# An antibody Fv against Vulcanisaeta carbon monoxide dehydrogenase

The target was carbon monoxide dehydrogenase from Vulcanisaeta, possibly a single domain of it. The site lay mostly on β-strands bearing a mix of charged, polar and hydrophobic side chains.

Target sequence: MARVHYDGSFEVDKSRDFVYNFLIDPRNIASIIPGVESVDVIDPDNFKVRASMGVGAVKGTINITAKFTEKKPPESAKVVGRGSGMQSTMDFEIGFRLEEPSSGRTKVNWYFDGNVGGLIGSMGARVLDPVAQKIVQDSVEKLRQRLS

Starting Fv: VH: QVQLTESGPGLVAPSQSLSITCTVSGFPFDLSGMHWVRQPPGKGLEWLVVIWHSGKKDYNSALKSRLSISKDNSKSQVFLKMNSLQTDDTAMYYCARLGWDGYWGQGTTLTVSS VL: DIELTQSPATLSVTPGDSVSLSCRASQSVDDHLHWYQQKSHESPRLLIKYATYLTSGIPSRFSGSGSGTDFTLSINSVETEDFGMYFCQQSFSLPFTFGGGTKLEIK

Co-folded model of the target and the binder:
């Protein structure tokens, strides 16, 4: 198992309620993540995502099952999930917490914790970290753009 | 309300090509893939191809050399082309939005006969 | 390709009976297994998605269970409109594949 952790923060000129409602809709988040092919919303807390990606020479489809495990509107939420595909598995937790430093402006604090197993996990941190960092960086930038 | 409508040639000769159009209304064309599935008379269903919302395409590998798929977002249309038809390509051809909602068209019959 | 094997091929029942239809995958599809009904001269109709989730508008007498390689569609108290073909379909890996079907017919 390769363990990965990423976190960060950014500010946007939107109210905390607006940002919260945007972030808890899986369809909005799926449009931000590179390689998403489809999103199925099962119910308000459960959703599935199909995505394609590559790590080194390994390419293919990852099927993700995800669930909101905590919703505290308009402040925070957590998602746990499991991904499988490309002879690999992933377990993860994503969370965010929102602050409103001034009226109409929101600070987003976020994190991603994951464990990657199987073929991709065996590649090790030196291969995984650059790929994961790129995906995270691109996703966060797209998110900031959608929230501007 | 959701509607998927296939339009195709009906009867073609062997070695000719098939072109089918699927026209879609009643759901956003933007977050799911559009699939083609066929069903020979009295037989089961065979998945052919998908075009994802991004334009990425995936094919049944056994048929890939003969299939092409495209779409026109402004018209909400998906197009299937299949070359080198043989009599065993005779089937009902469906377009579908597979996934949570599971919407299917009524299908269009293709008969390949001399 | 992932092969889906449905059993039985034909199931003859009287209205009011409860039945179970089986679908077995040649390798794990997790919960990415869906069930369809197809009546004569009609398009397939999605009944159950992701093994256990009932599609909106489908009667609650239909239910699904299973994960991995073994899946079951259950119909409690079959009604006359339930007769027809039933297919399973996997969406775990490409190409997507369908089972050969189970015919539910009146005894």
């Amino acid at each position: 198992m390769a363990r990965v952790h990423y976190d960060g923060s950014f500010e946007v000129d939107k109210s905390r309620d607006f940002v919260y409602n945007f972030l808890i809709d899986p369809r909005n988040i799926a449009s931000i993540i590179p390689g998403v092919e489809s999103v199925d919303v099962i119910d308000p807390d459960n959703f599935k995502v199909r995505a394609s990606m590559g790590v080194g020479a390994v390419k293919g489809t990852i099927n993700i099952t995800a669930k909101f495990t905590e919703k505290k509107p308009p402040e925070s939420a957590k998602v746990v999930g499991r991904g499988s595909g490309m002879q690999s598995t992933m377990d993860f937790e994503i969370g965010f917490r929102l602050e409103e430093p001034s009226s109409g402006r929101t600070k987003v604090n976020w994190y991603f914790d994951g464990n990657v197993g199987g073929l991709i996990g065996s590649m090790g941190a030196r291969v995984l970290d650059p790929v994961a960092q790129k995906i995270v960086q691109d996703s966060v930038e797209k998110l900031r753009q959608r929230l501007s | 309300q959701v509607q998927l409508t296939e339009s195709g040639p009906g009867l073609v000769a062997p070695s000719q090509s098939l072109s089918i159009t699927c026209t879609v209304s009643g759901f956003p064309f933007d977050l799911s893939g559009m699939h083609w599935v066929r069903q020979p008379p009295g037989k089961g269903l065979e998945w052919l191809v998908v075009i994802w919302h991004s334009g990425k395409k995936d094919y049944n590998s056994a048929l890939k050399s003969r299939l092409s798929i495209s779409k026109d977002n402004s018209k909400s249309q998906v197009f299937l082309k299949m070359n080198s038809l043989q009599t065993d390509d005779t089937a009902m051809y469906y377009c579908a939005r597979l996934g949570w909602d599971g919407y299917w068209g009524q299908g269009t019959t293709l008969t390949v006969s001399s | 390709d992932i092969e889906l094997t449905q059993s039985p091929a034909t199931l003859s029942v009287t209205p009011g009976d409860s039945v179970s239809l089986s679908c077995r995958a040649s390798q794990s599809v997790d919960d990415h297994l869906h069930w369809y009904q197809q009546k004569s001269h009609e398009s397939p109709r999605l009944l159950i998605k992701y093994a256990t989730y009932l599609t909106s508008g489908i009667p609650s007498r239909f239910s699904g269970s299973g994960s991995g390689t073994d899946f079951t569609l259950s119909i409690n108290s079959v009604e006359t409109e339930d007769f027809g073909m039933y297919f399973c379909q996997q969406s775990f890996s490409l190409p997507f594949t369908f089972g050969g079907g189970t015919k539910l017919e009146i005894k």

All complexes were computer models, so structures and binding outcomes alike were predictions, not measurements. H: and L: mark the binder's heavy and light chains, each numbered sequentially; unprefixed residues belong to the target.

## The center and the light-chain flank

The first design combined H:W100R, L:D31Q and L:Y53I, and predicted binding was weaker than at the start. H:Trp100 had rested against Asp40, Val41 and Ile42, L:Tyr53 had met Ile42, and L:Asp31 had formed a salt bridge with Lys48. The variant could not be placed reliably, perhaps because it lost both aromatic packing and a charge pair.

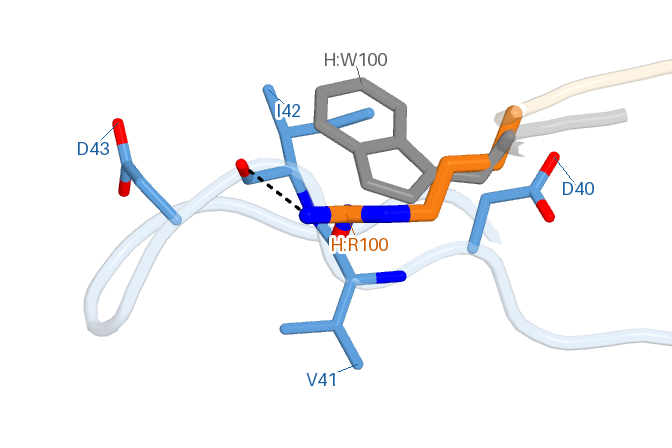
H:W100R near Asp40, Val41 and Ile42, with the old side chain gray, the new one orange and target residues blue. These views use one predicted model apiece and draw its polar contacts as dashes; some don't hold up in repeat predictions, and the text doesn't count them.

Together, L:D31Q, L:H32Q and L:F96Q were expected to hurt. Neutral, flexible glutamines replaced the partner of Lys48 and the rings lying against Asn63 and Arg50, respectively. No dependable binding orientation emerged.

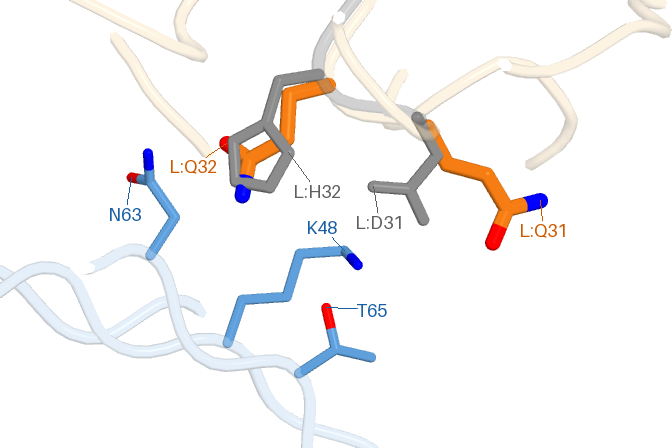
L:H32Q and L:D31Q near Lys48 and Asn63, overlaid on the earlier pose.

The design with H:W52Y, L:Y50V and L:F96Y was expected to be a weaker binder. H:Trp52 had spanned Glu37, Ser38 and Arg50, which L:Phe96 also touched, while L:Tyr50 had hydrogen-bonded to Asp40 and leaned on Lys48. Valine's side chain cannot supply that bond, a possible cost, though the new geometry was uncertain.

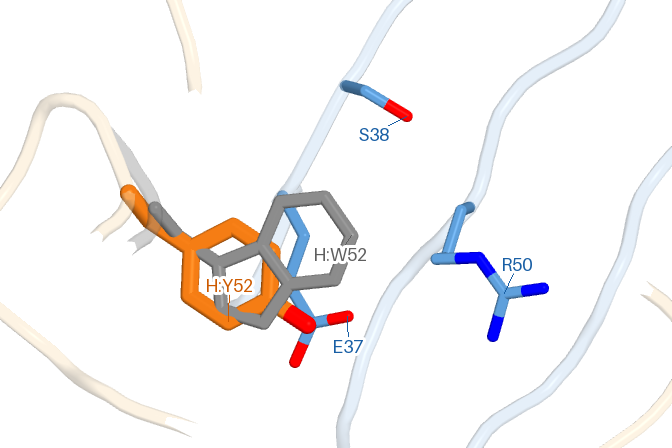
H:W52Y beside Glu37, Ser38 and Arg50, superimposed on the earlier pose.

With H:G99S, L:D30S and L:S93K, predicted binding was weaker. H:Gly99 had grazed Asp40, L:Asp30 had hydrogen-bonded to Ser84, and L:Ser93 had brushed Arg50. Lysine may have repelled that arginine, but the model was too uncertain to tell.

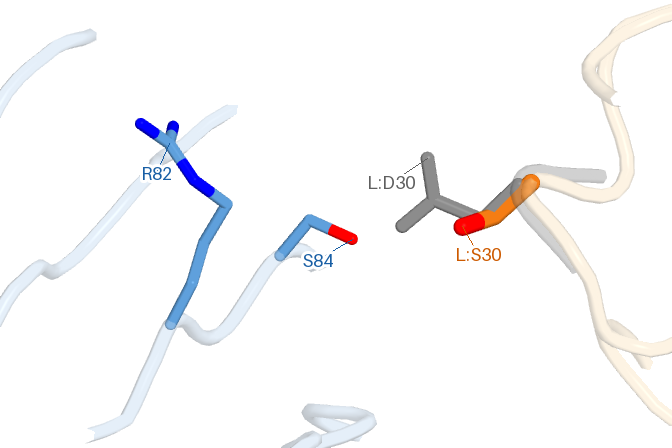
L:D30S near Arg82 and Ser84.

The substitutions L:D30E, L:Y50K and L:S91D were expected to hurt. They lengthened the partner of Ser84, removed the ring against Asp40 and Lys48, and added charge where the binder's backbone had bonded to Arg50. The complex lacked a trustworthy arrangement, and the starting Fv remained the running best.

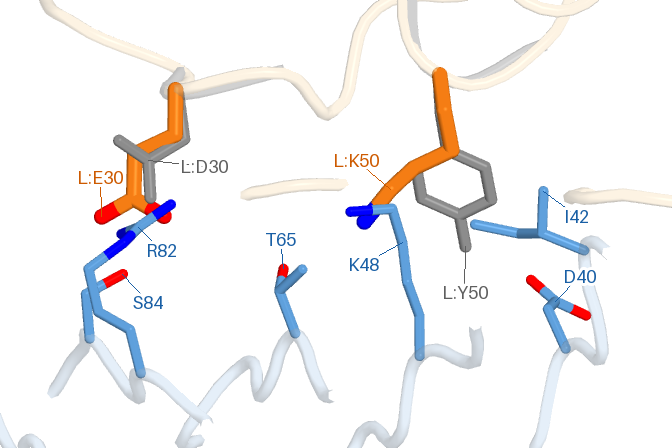
L:Y50K and L:D30E near Asp40, Lys48 and Ser84, laid onto the earlier pose.

## The heavy-chain loops around Val36 and Glu37

The design carrying H:S32G, H:H53I and H:S54F was expected to be a much stronger binder and became the running best. H:Ile53 gave up histidine's hydrogen bond to the Val36 backbone and nestled against Val36 and Glu37. H:Phe54 reached Ser31 and Val36, and H:Gly32 skimmed Glu37 and Ser38; neither serine had made lasting contact. Hydrophobic cover over Val36 plausibly outweighed a new close approach between H:Asp101 and Asp40, although no substitution was tested alone.

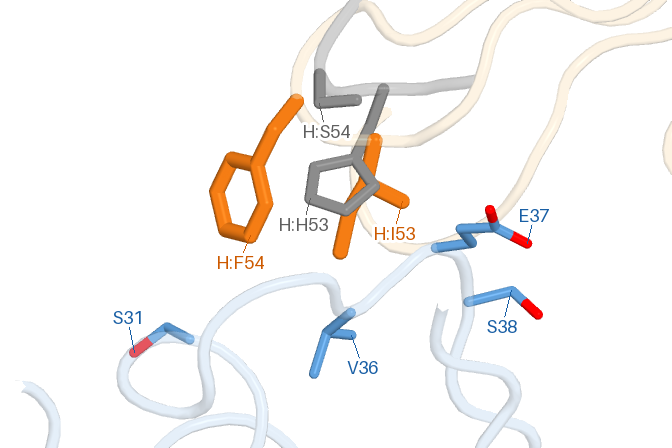
H:H53I and H:S54F beside Ser31, Val36 and Glu37.

After H:I53N, H:F54M and L:D31K, predicted binding was much weaker. Both side chains covering Val36 changed, and a positive charge replaced the acid paired with Lys48. Poorer packing and repulsion were possible causes, but no reliable complex was obtained.

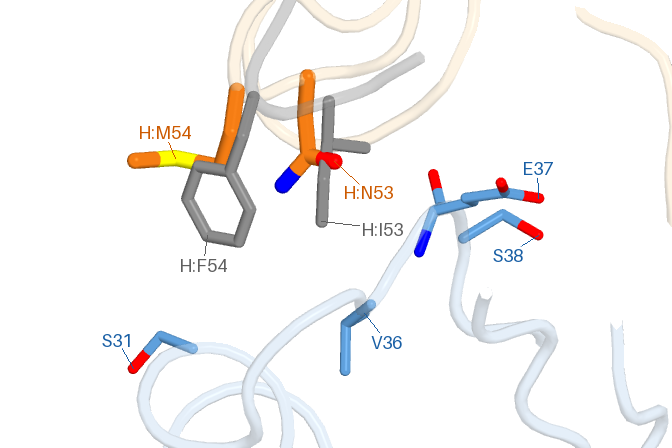
H:I53N and H:F54M near Val36 and Glu37, overlaid on the earlier pose.

Combining H:L31S, H:G32S and H:W100K was expected to hurt greatly. In the running best, H:Leu31 lay against Arg27 and shared a backbone hydrogen bond with Val39, H:Gly32 sat by Glu37 and Ser38, and H:Trp100 covered Asp40 and Ile42. Losing two large hydrophobic groups may explain why the variant found no convincing placement.

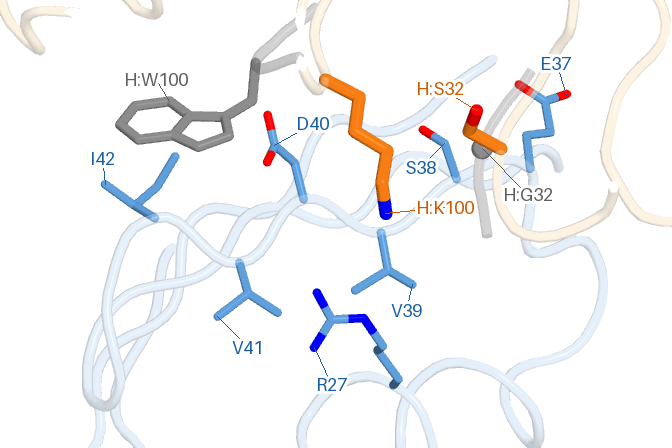
H:W100K and H:G32S along the stretch from Glu37 to Ile42.

On its own, H:G33Y was expected to hurt. Glycine had only grazed Glu37 and Ser38, whereas tyrosine pressed against Ser38. The like-charge approach of H:Asp101 to Asp40 disappeared, but so did the packing of H:Leu31 against Arg27, suggesting that the added bulk shifted the loop.

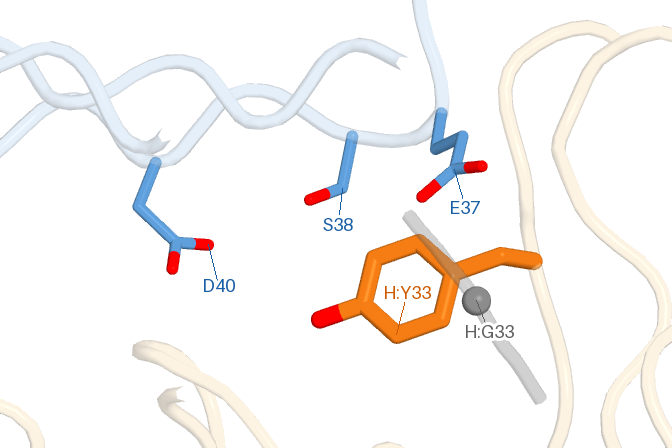
H:G33Y near Glu37, Ser38 and Asp40.

## Around Arg50 and Glu37

With L:L94T alone, predicted binding was stronger, and this design became the running best. Leucine and threonine both made only marginal contact with Arg50, so local contacts did not explain the gain. Elsewhere, H:Lys56 settled against Ser52, possibly reflecting a small adjustment across the interface.

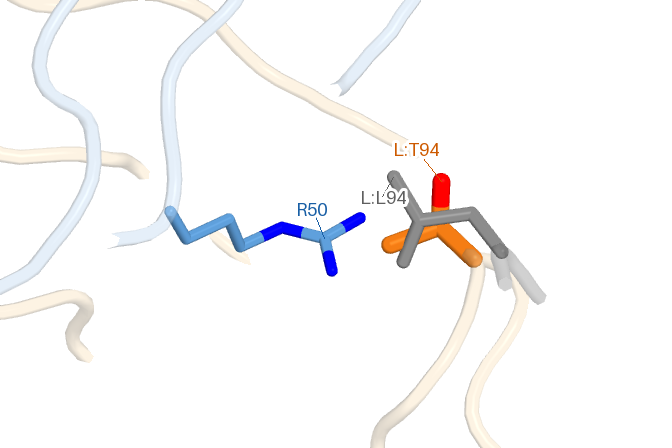
L:L94T beside Arg50.

The H:I53E design was expected to be a weaker binder. Isoleucine's packing, against Glu37 and Ser38 in the running best, gave way to a backbone hydrogen bond with Glu37. H:Lys56 rearranged, meeting Glu37 and hydrogen-bonding to Ser52, while H:Trp100 gained Ser38 but lost Ile42 and its backbone bond to Asp40. Another acid beside Glu37 may have disturbed the wider fit.

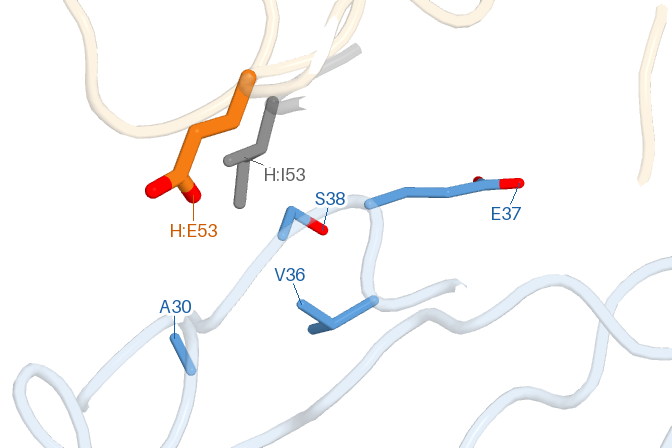
H:I53E near Val36, Glu37 and Ser38.

For H:W52A, H:W100K and L:F96Y, predicted binding was much weaker. One tryptophan had covered Glu37, Ser38 and Arg50, and the other Asp40 and Ile42. Their removal probably mattered, but the hydroxyl added near Arg50 could have contributed, and the new contacts could not be trusted.

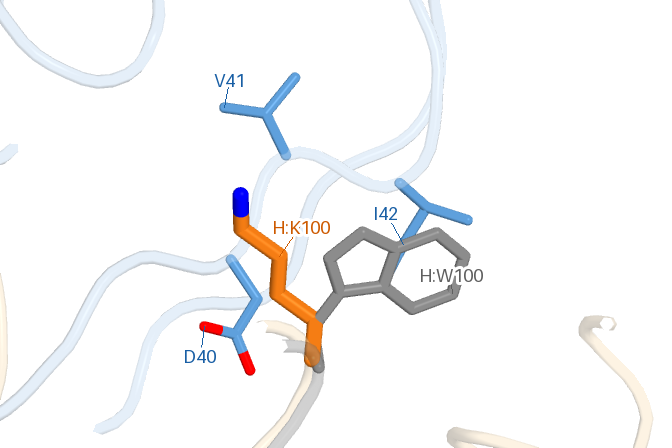
H:W100K beside Asp40, Val41 and Ile42.

## From Ile42 to Asn63

As a group, H:I53V, H:W100Y and L:Y53R were expected to hurt. H:Val53 kept Glu37 but lost Ser38. H:Tyr100 still covered Asp40 and Ile42 but lacked tryptophan's hydrogen bond to the Val41 backbone, and L:Arg53 scarcely reached Ile42, where tyrosine had rested. Several small losses apparently added up.

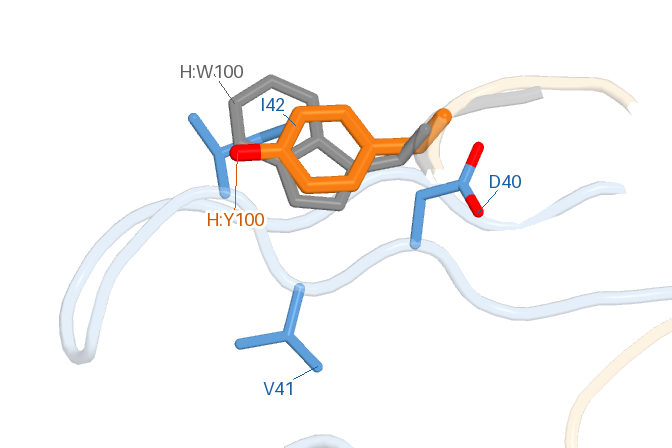
H:W100Y near Asp40, Val41 and Ile42.

The design with H:P28S, L:H32Y and L:F92W was expected to be a stronger binder and became the running best. L:Trp92 preserved phenylalanine's backbone bonds to Arg50 and Asn63 and extended its packing from Asn63 to Ser84, while L:Asp30 lost its bond to Ser84. L:Tyr32 lay against Asn63 as histidine had, and heavy-chain position 28 still made no lasting contact. Broader aromatic coverage was a plausible explanation, though the substitutions were never separated.

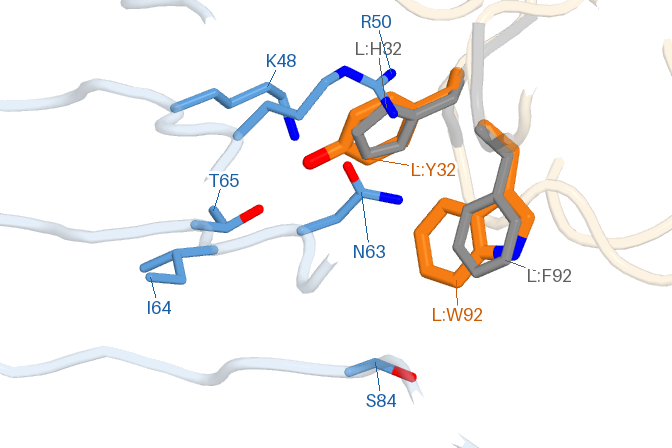
L:F92W and L:H32Y around Arg50, Asn63 and Ser84.

With H:M34V, H:W100F and L:Y32D, predicted binding was much weaker. H:Phe100 met Ser38, Val39 and Asp40 but lost Ile42, while H:Val34, like methionine, made no steady contact. L:Asp32 traded packing against Asn63 for a salt bridge with Lys48, and L:Lys49 paired with Asp40. The added charge pairs apparently could not make up for the lost packing.

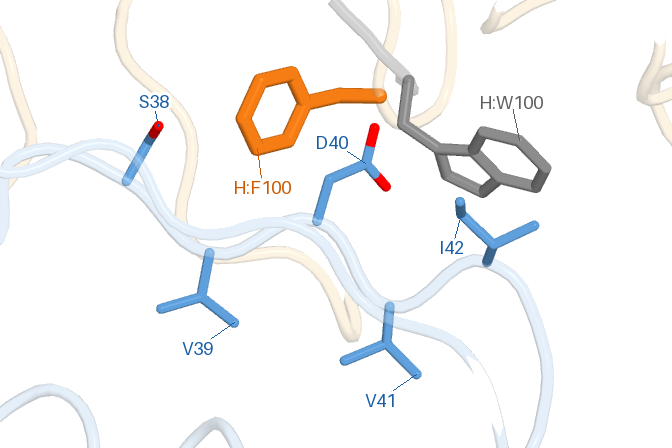
H:W100F beside Ser38, Val39, Asp40 and Ile42.

## The whole interface

The overall best design carried H:P28S, H:S32G, H:H53I, H:S54F, L:H32Y, L:F92W and L:L94T. It was expected to be a much stronger binder than the start, and its interface was modeled with confidence.

Final Fv: VH: QVQLTESGPGLVAPSQSLSITCTVSGFSFDLGGMHWVRQPPGKGLEWLVVIWIFGKKDYNSALKSRLSISKDNSKSQVFLKMNSLQTDDTAMYYCARLGWDGYWGQGTTLTVSS VL: DIELTQSPATLSVTPGDSVSLSCRASQSVDDYLHWYQQKSHESPRLLIKYATYLTSGIPSRFSGSGSGTDFTLSINSVETEDFGMYFCQQSWSTPFTFGGGTKLEIK

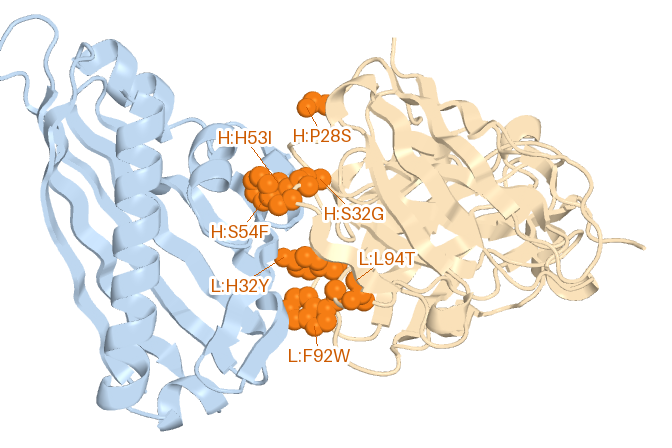
The final complex, with the target pale blue, the binder pale orange and side chains changed from the start as orange spheres.

The predictions favored an aromatic core: H:Trp52 across Glu37, Ser38 and Arg50, L:Phe96 against Arg50, and H:Trp100, L:Tyr50 and L:Tyr53 around Asp40 and Ile42. On the flanks, they favored hydrophobic H:Ile53 and H:Phe54 over Val36, and the broad rings of L:Tyr32 and L:Trp92 at Asn63. The best model also kept salt bridges from L:Asp31 to Lys48 and H:Lys56 to Glu37, plus backbone hydrogen bonds from H:Leu31, H:Trp100, L:Ser91 and L:Trp92.

Most of these preferences were inferred from grouped substitutions. Single substitutions supported L:Thr94 over leucine and argued against tyrosine in place of H:Gly33 or glutamate in place of H:Ile53. Every design that replaced H:Trp52, H:Trp100, L:Asp31, L:Tyr50 or L:Phe96 had weaker predicted binding, so the predictions favored keeping them and avoiding trades of aromatic packing for extra charge.